The target was the head-tail adaptor, and the binder was a nanobody.

Target sequence: MREYTFSEIVELIRVDEATGEETQRRSYAEIASVRGSETYQAMTVGLKPELMIVLPDWYDDYHGEKRLIYSGNEYRVLRAYKTEDLRAELTVYRLRPGVSDSDTFL

Starting nanobody, numbered like the target from the first residue shown: QVQLVESGGGLVQVGGSLRLSCVVSGSDFSNAAIGWYRQAPGKRREMVADIINESNTFYAGSVKGRFTISRDNAKKTSYLQMNNVKPEDTGVYYCRLLRSGVYWGQGTQVTVSS

Computed backbone of the complex, before any changes:
Amino acid sequence: MREYTFSEIVELIRVDEATGEETQRRSYAEIASVRGSETYQAMTVGLKPELMIVLPDWYDDYHGEKRLIYSGNEYRVLRAYKTEDLRAELTVYRLRPGVSDSDTFL
Amino acid sequence: QVQLVESGGGLVQVGGSLRLSCVVSGSDFSNAAIGWYRQAPGKRREMVADIINESNTFYAGSVKGRFTISRDNAKKTSYLQMNNVKPEDTGVYYCRLLRSGVYWGQGTQVTVSS
């Protein structure tokens, strides 16, 4: 099992509900595979998770944002999980209707 | 055992300067990201500045141009130079070491007075 190095950077996006203003907050991150059980659960509601993004500290590095940018792509947070060692595991997806790896959409 | 000890906090007048230090022991300092965070009463702890390896730095917008983060790998120490301080800079300042884990110091109080 490889140790996390947090060598990637993500931009977490917050939208002010009163003004609609978007702000971005940078965080270090590690990219990991989506867990099998999370893939199954997401697909039962028609979502296809793409990545798990791990942030170093749940309290200081994740403020509940629902959108983020990684490597030029925008993602939506399906699930945020606080681990026992206080990391934030974010399961993320992009809304890509009609797209699959040569598969038919559900 | 990794330990981080902040020092250099205290009372400073608006527009003044203060230099904070963070000494790290028990870890390989040279290959770790180190950052400074602050917490004002009733607010969330927030990042102020960080420095990755030699010269890659980042600053919160509220301090950019006024604060400078640096590191001395031989002394295992990070510095935060605070210039032109404002009342909103008041708070407890913490250093953070990020490697395979997250490590915090106990903090040093900075109070900006008029």
């Amino acid at each position: 099992m490889r140790e996390y190095t947090f060598s990637e950077i993500v931009e977490l996006i917050r939208v002010d509900e009163a003004t609609g203003e978007e702000t971005q907050r940078r965080s270090y991150a590690e990219i990991a595979s989506v867990r099998g059980s999370e893939t199954y659960q997401a697909m039962t509601v028609g979502l296809k998770p793409e990545l798990m993004i791990v942030l170093p500290d749940w309290y200081d590095d994740y403020h509940g944002e629902k959108r983020l940018i990684y490597s030029g792509n925008e993602y939506r947070v399906l699930r945020a999980y606080k681990t026992e060692d206080l990391r934030a595991e974010l399961t993320v997806y992009r809304l890509r209707p009609g797209v699959s790896d040569s598969d038919t959409f559900l | 055992q990794v330990q981080l000890v902040e020092s250099g906090g205290g009372l400073v007048q608006v527009g003044g300067s203060l230099r904070l230090s963070c000494v790290v022991s028990g870890s390989d300092f040279s290959n770790a990201a180190i950052g400074w965070y602050r917490q004002a009463p009733g607010k969330r702890r927030e990042m102020v500045a960080d420095i990755i390896n030699e010269s890659n730095t980042f600053y919160a917008g509220s301090v950019k141009g006024r604060f400078t983060i640096s590191r001395d790998n031989a002394k295992k120490t990070s510095y935060l130079q605070m210039n032109n301080v404002k009342p909103e800079d008041t708070g407890v300042y913490y250093c953070r070491l990020l490697r395979s884990g997250v490590y915090w110091g106990q903090g040093t109080q900075v109070t900006v007075s008029s």

Every structure and every verdict on binding given here was computed by structure prediction; none was measured at the bench.

The first variant carried I52F, in CDR2 of the nanobody. In the starting design, I52 made a nonpolar contact with the target's Y28. The predicted affinity class for I52F was improved, by a clear but not large margin, and the variant became the parent. F52 still lay against Y28, and the nanobody's S100 gained a contact with the target's E3. The likely reason is that the larger nonpolar side chain covered more of the tyrosine.

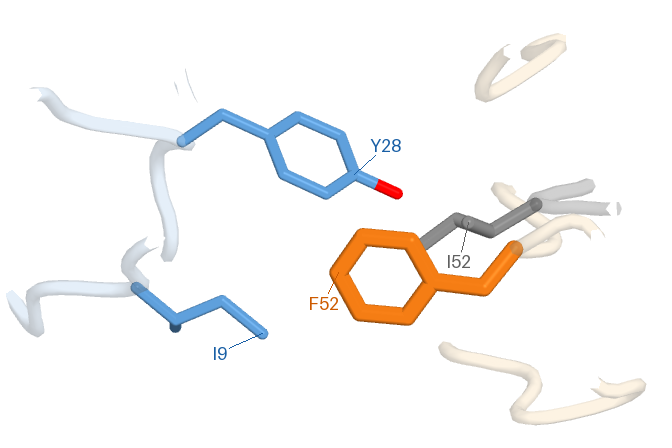
Close-up of I52F, with the old side chain in gray, the new one in orange and the target's I9 and Y28 in blue. Dashes in these pictures mark polar contacts in a single prediction; the description keeps to bonds found in a majority of the models.

The next variant combined two mutations, T57P at the end of CDR2 and S100G in CDR3. T57 had no lasting contact with the target. S100 hydrogen-bonded to E3 and lay against it, while its backbone hydrogen-bonded to R87. Against the target, the T57P and S100G variant was predicted to perform on par with the parent, which was kept. P57 also made no lasting contact, and G100 kept only slight ones with E3, Y4 and R87. Elsewhere, L98 lost F6 and W104 lost D60. The contacts alone would suggest a loss, so they do not explain the level result.

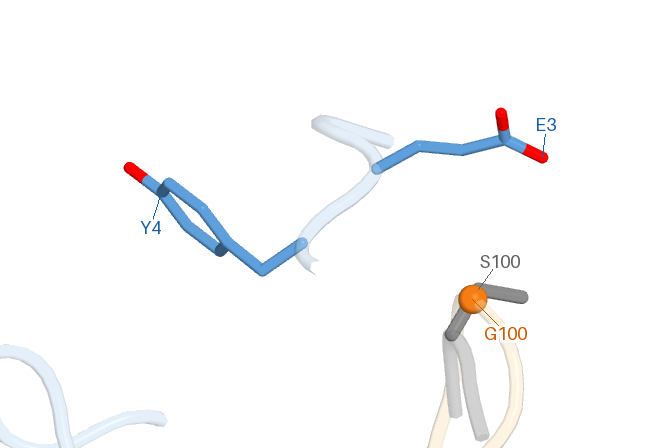
Close-up of S100G, with the target's E3 and Y4.

S100G was then made alone on the same parent, where S100 still had its contacts with E3 and its backbone hydrogen bond to R87. Scored by the model, the mutation was detrimental to predicted binding, and the parent stayed. G100 kept the backbone bond to R87 and formed another, backbone to backbone, with Y4. However, the contacts with E3 were gone, as were those of R44 with H63 and the hydrogen bond from D50 to Y28. Glycine has no side chain with which to replace serine's polar contact, which may account for part of the loss. The previous variant hints that T57P offset this cost, though the comparison is indirect.

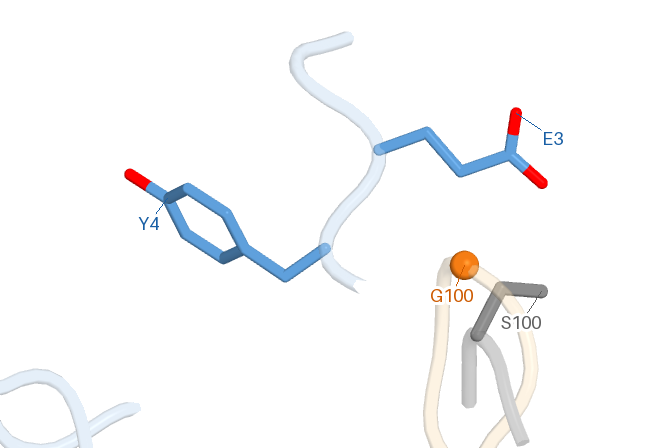
Close-up of S100G, with the target's E3 and Y4.

I51Y replaced a CDR2 isoleucine that made only slight contact with the target's Y28. Per the model, I51Y probably lowered affinity for the target by a large margin, and the parent was retained. Y51 could not be placed reliably, so no new contacts can be read. One inference is that the position had little room for a bulkier, more polar side chain.

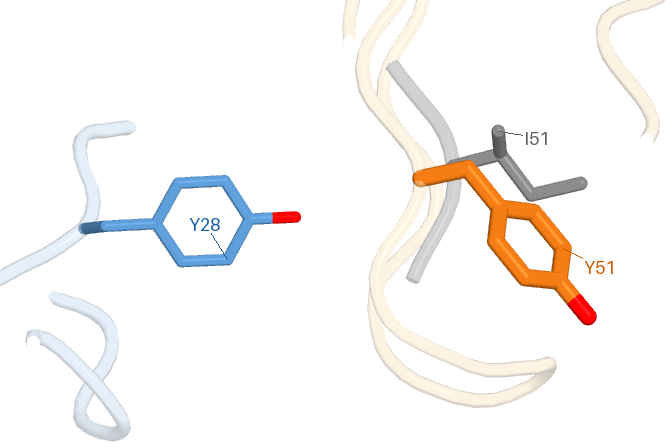
Close-up of I51Y, with the target's Y28.

F52M returned to the position changed in the first variant, where F52 now lay against Y28. In this model, F52M appeared to leave the binder no better or worse at binding the target, and F52 stayed in the parent. M52 also rested on Y28, although S100 lost its contact with E3. Both side chains are large and nonpolar, which suggests that an aromatic ring was not essential here.

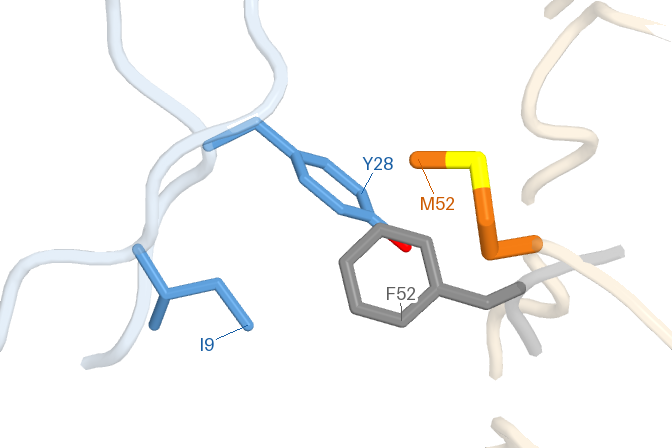
Close-up of F52M, with the target's I9 and Y28.

R96Y altered a CDR3 arginine that formed a salt bridge with the target's D61. The model output for R96Y was strongly impaired predicted binding, and the parent was unchanged. No trustworthy position was obtained for Y96. Tyrosine carries no positive charge at neutral pH, so loss of the salt bridge is the probable cause.

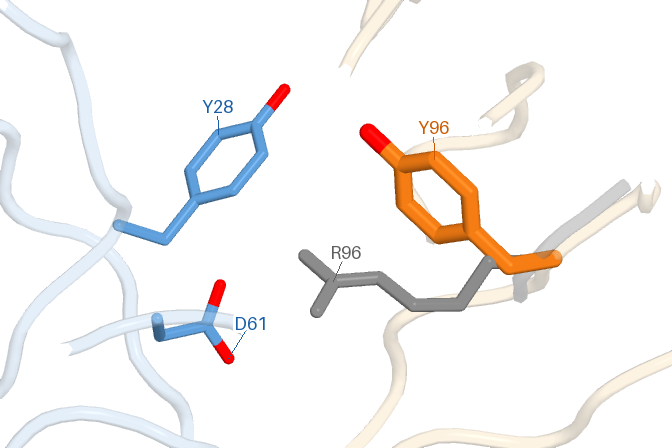
Close-up of R96Y, laid onto the earlier design's pose, with the target's Y28 and D61.

D50W affected a CDR2 aspartate that both hydrogen-bonded to Y28 and lay against it. The predicted affinity class for D50W was severely compromised, and D50 was kept. The model did not settle on a placement for W50. Tryptophan is much larger than aspartate and lacks its acidic group, so it probably could neither fit the same space nor replace the polar contact.

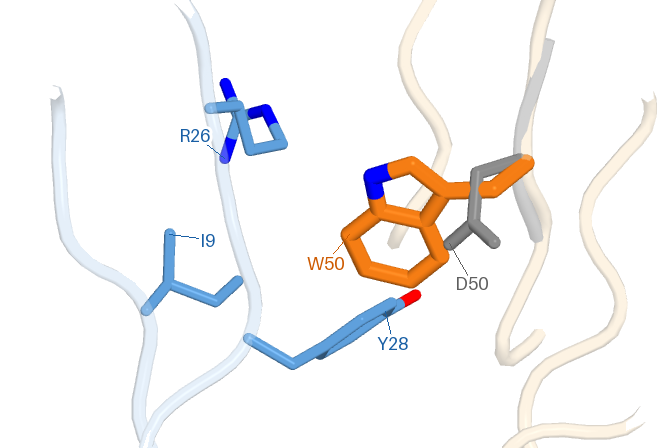
Close-up of D50W, laid onto the earlier design's pose, with the target's I9, R26 and Y28.

R99P changed a CDR3 arginine that made light contact with the target's Y4, T5 and F6. Against the target, the R99P variant was predicted to perform far worse than the parent, which remained in place. The position of P99 was uncertain. Proline is short, uncharged and restrictive of the backbone, so it may have cost the loop both its light contacts and its shape.

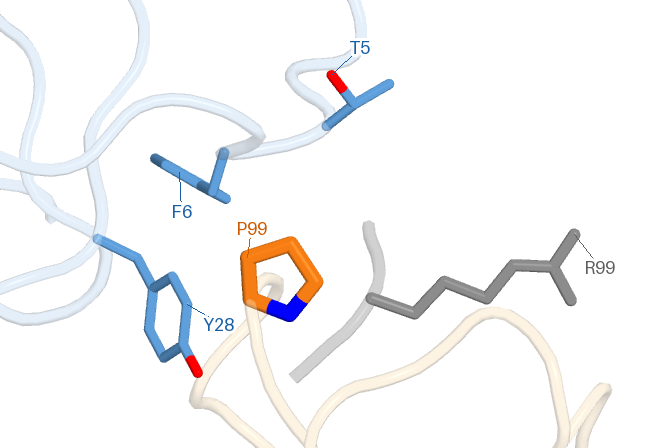
Close-up of R99P, laid onto the earlier design's pose, with the target's T5, F6 and Y28.

A double variant joined R96Y to R99P, replacing the arginine paired with D61 and the one lightly touching Y4, T5 and F6. Scored together, the two mutations were highly detrimental to predicted binding, and neither was carried forward. Neither new residue could be placed with confidence. The result agreed with those of the two single variants, each of which had already fallen far below the same parent, but it did not show how the losses combined.

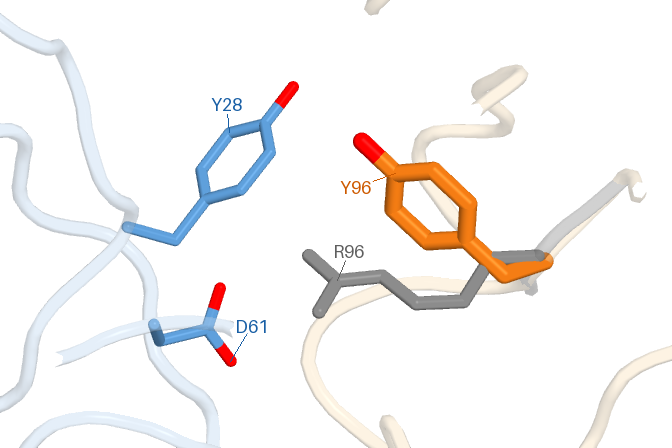
Close-up of R96Y, laid onto the earlier design's pose, with the target's Y28 and D61.

Another pair was I51L in CDR2 and S100I in CDR3. I51 touched Y28 only slightly, whereas S100 had its polar contacts with E3 and its backbone bond to R87. Per the model, the pair probably lowered affinity for the target by a large margin, and the parent stood. No dependable contacts were predicted for L51 or I100. Isoleucine cannot make serine's side-chain hydrogen bond, which may have contributed, but the two mutations were not separated and the loss cannot be assigned to either.

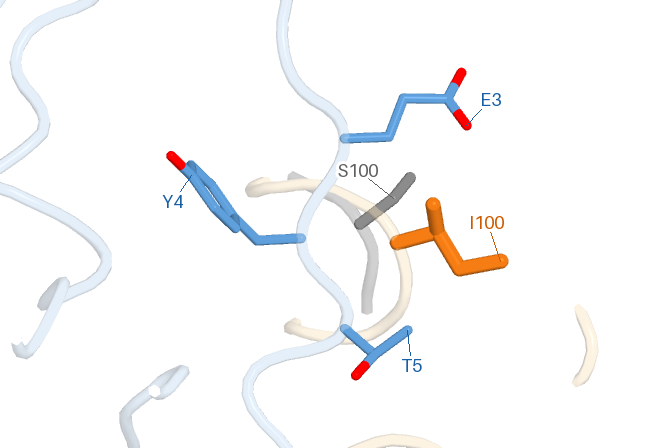
Close-up of S100I, with the target's E3, Y4 and T5.

R99Y tested a different side chain in place of the arginine near Y4, T5 and F6. In this model, R99Y appeared to leave the binder worse at binding the target, though less drastically than R99P had, and R99 was retained. Y99 had no lasting contact with the target. R44 exchanged its hydrogen bond to the backbone of Y59 for one to H63. Loss of arginine's charge and light contacts is a plausible reason, and it fits both substitutions at this position.

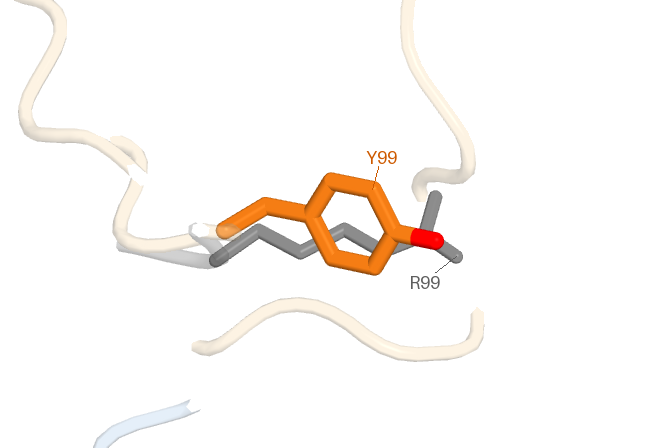
Close-up of R99Y, with no target residue close enough to be drawn.

The next variant paired F58I, near the end of CDR2, with S100G. F58 lay against the target's R26, and S100 had its contacts with E3 and R87. The model output was greatly improved predicted binding, and both mutations entered the parent. I58 now touched I9, R26, S27 and Y28, while G100 kept the backbone bond to R87. F52 reached S7, N56 hydrogen-bonded to the backbone of S7, and D50 bonded to Y28 through its backbone instead of its side chain. L98 lost its contact with Y28. The smaller isoleucine may have let CDR2 sit closer to the target, but this pair alone could not divide the credit.

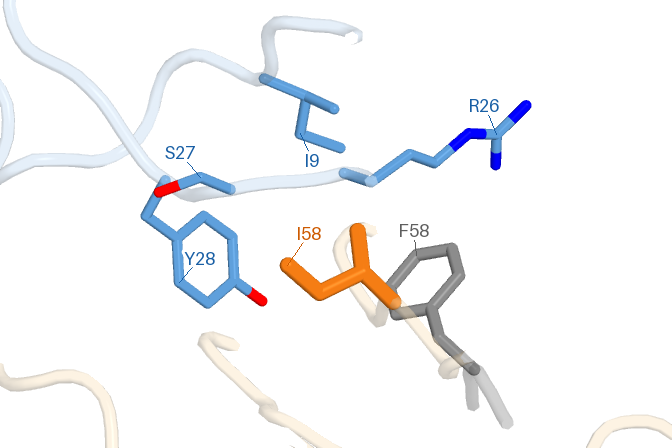
Close-up of F58I, with the target's I9, R26, S27 and Y28.

E54P, also in CDR2, replaced a glutamate with no lasting contact with the target. The predicted affinity class for E54P was improved, by a clear margin, and the variant became the parent. P54 made no lasting contact either, but F52 gained F6 and L98 regained Y28. Proline may have steadied the loop in a favorable shape; the contacts of residue 54 itself do not explain the gain.

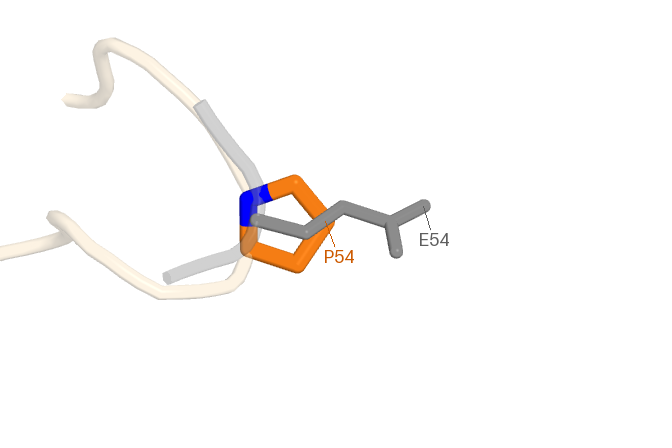
Close-up of E54P, with no target residue close enough to be drawn.

S55D changed the neighboring CDR2 serine, which likewise had no lasting contact. Against the target, the S55D variant was predicted to perform on par with the parent, which was left as it was. D55 remained without a lasting contact, in keeping with a side chain that has little direct part in the interface.

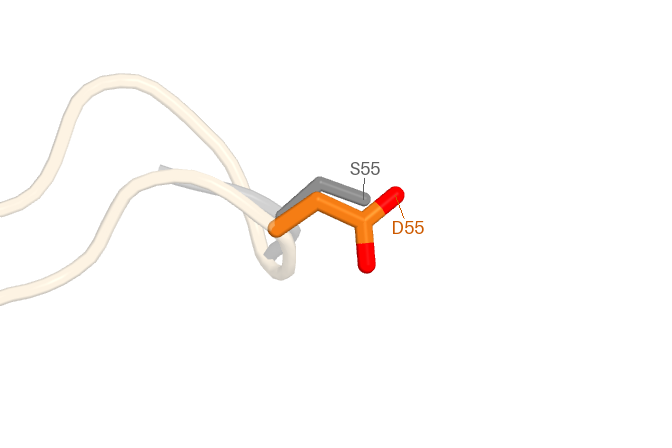
Close-up of S55D, with no target residue close enough to be drawn.

R96H revisited the arginine that formed the salt bridge with D61. Scored by the model, the mutation was severely detrimental to predicted binding, and R96 was kept. H96 had no reliable placement. Histidine is shorter than arginine and mostly uncharged at neutral pH, so, as with tyrosine, it was probably a poor partner for the aspartate.

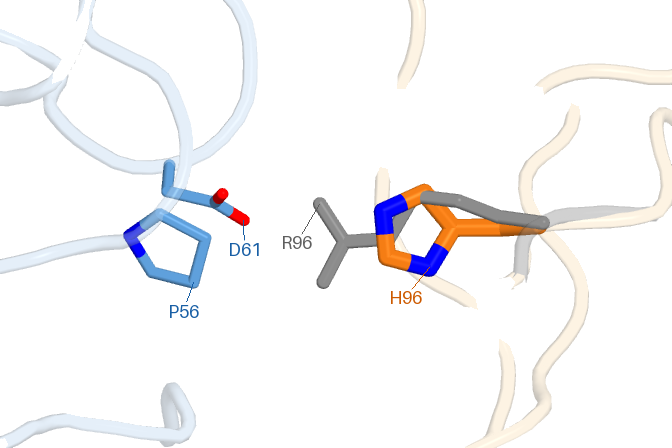
Close-up of R96H, laid onto the earlier design's pose, with the target's P56 and D61.

A further double variant combined F52L with I58F. In the parent, F52 lay against F6, S7 and Y28 and hydrogen-bonded to Y28 through its backbone; I58 contacted I9, R26, S27 and Y28. Per the model, the pair probably lowered affinity for the target by a large margin, and the parent was not replaced. L52 kept Y28 but lost F6 and S7, while F58 lost S27. N56 gained I9 but gave up its hydrogen bond to the backbone of S7, and D50 lost its backbone bond to Y28. Leucine's smaller side chain may have covered less of the target, but the pair did not isolate its effect.

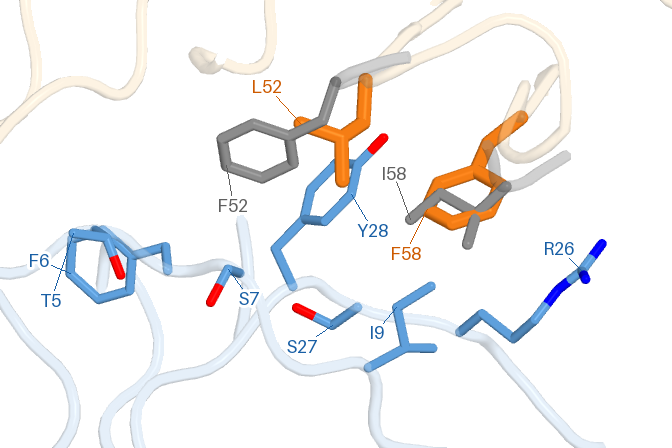
Close-up of I58F and F52L, with the target's T5, F6, S7, I9, R26, S27 and Y28.

F52P placed proline at the position where F52 contacted F6, S7 and Y28 and made its backbone bond to Y28. In this model, F52P appeared to leave the binder far worse at binding the target, and F52 was retained. P52 was not placed reliably. Proline has a small side chain and no backbone hydrogen to donate, so it probably could not supply what phenylalanine had.

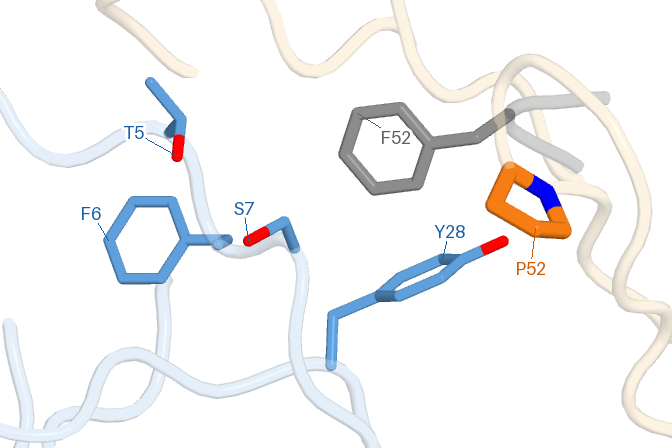
Close-up of F52P, with the target's T5, F6, S7 and Y28.

I58F reversed one earlier mutation on its own, replacing the isoleucine that touched I9, R26, S27 and Y28. The model output was strongly impaired predicted binding, and I58 was kept. F58 touched only R26 and Y28. N56 gained I9, but R44 lost H63, D50 lost its backbone bond to Y28, and F52 lost F6. The bulkier ring probably fitted this site less well and disturbed its neighbors.

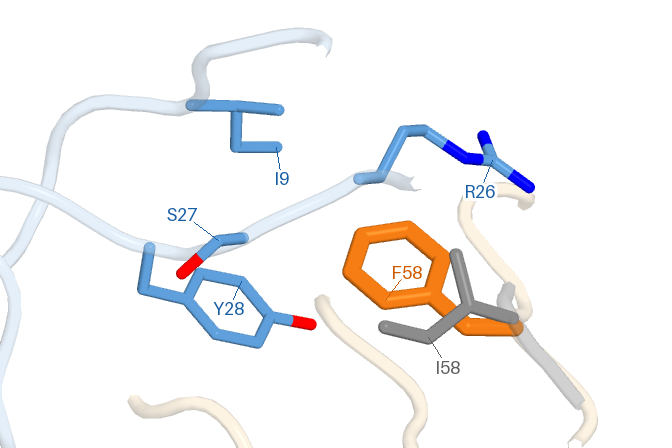
Close-up of I58F, with the old binder laid onto the new pose and the target's I9, R26, S27 and Y28.

The best design overall was therefore the E54P variant, which carried I52F, E54P, F58I and S100G. It was predicted to bind far better than the starting nanobody.

Final nanobody: QVQLVESGGGLVQVGGSLRLSCVVSGSDFSNAAIGWYRQAPGKRREMVADIFNPSNTIYAGSVKGRFTISRDNAKKTSYLQMNNVKPEDTGVYYCRLLRGGVYWGQGTQVTVSS

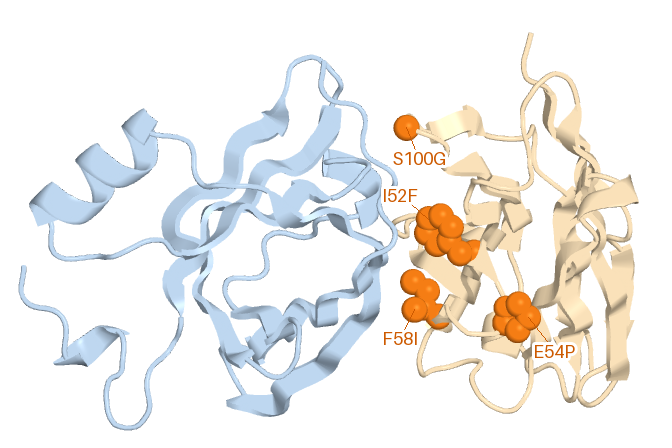
The whole final complex, with the target in pale blue, the binder in pale orange and the side chains that differ from the start as orange spheres.

The predictions favor a binder that surrounds the target's Y28 with a closely fitted CDR2. Position 52 needs a large nonpolar side chain: phenylalanine was favored over isoleucine, methionine matched it in an earlier parent, and proline should be avoided. Leucine remains unresolved, because it was tried only alongside I58F. Position 58 favors isoleucine, which reached I9, R26, S27 and Y28; restoring phenylalanine alone was predicted to be very costly. D50 should be kept rather than exchanged for tryptophan, and tyrosine should be avoided at position 51.

The target's acidic pair, D60 and D61, calls for positive charge. R96 faces D61, and neither tyrosine nor histidine was an adequate substitute in the model. R45 forms a salt bridge with D60 but was never varied, so its importance is inferred from the contact alone. R99 is also best kept, since both proline and tyrosine lowered predicted binding. L98 and V102 add nonpolar contacts around P56, though neither was tested.

Glycine at position 100 depends on its surroundings. It was unfavorable alone in the earlier parent, neutral with T57P and part of a large predicted gain with F58I, so its own share in the final design is unknown. Proline is favored at position 54, but not at 52 or 99, while S55 appears tolerant of aspartate. A mutation away from the contact surface can thus still matter, and each is best judged in the parent that will carry it.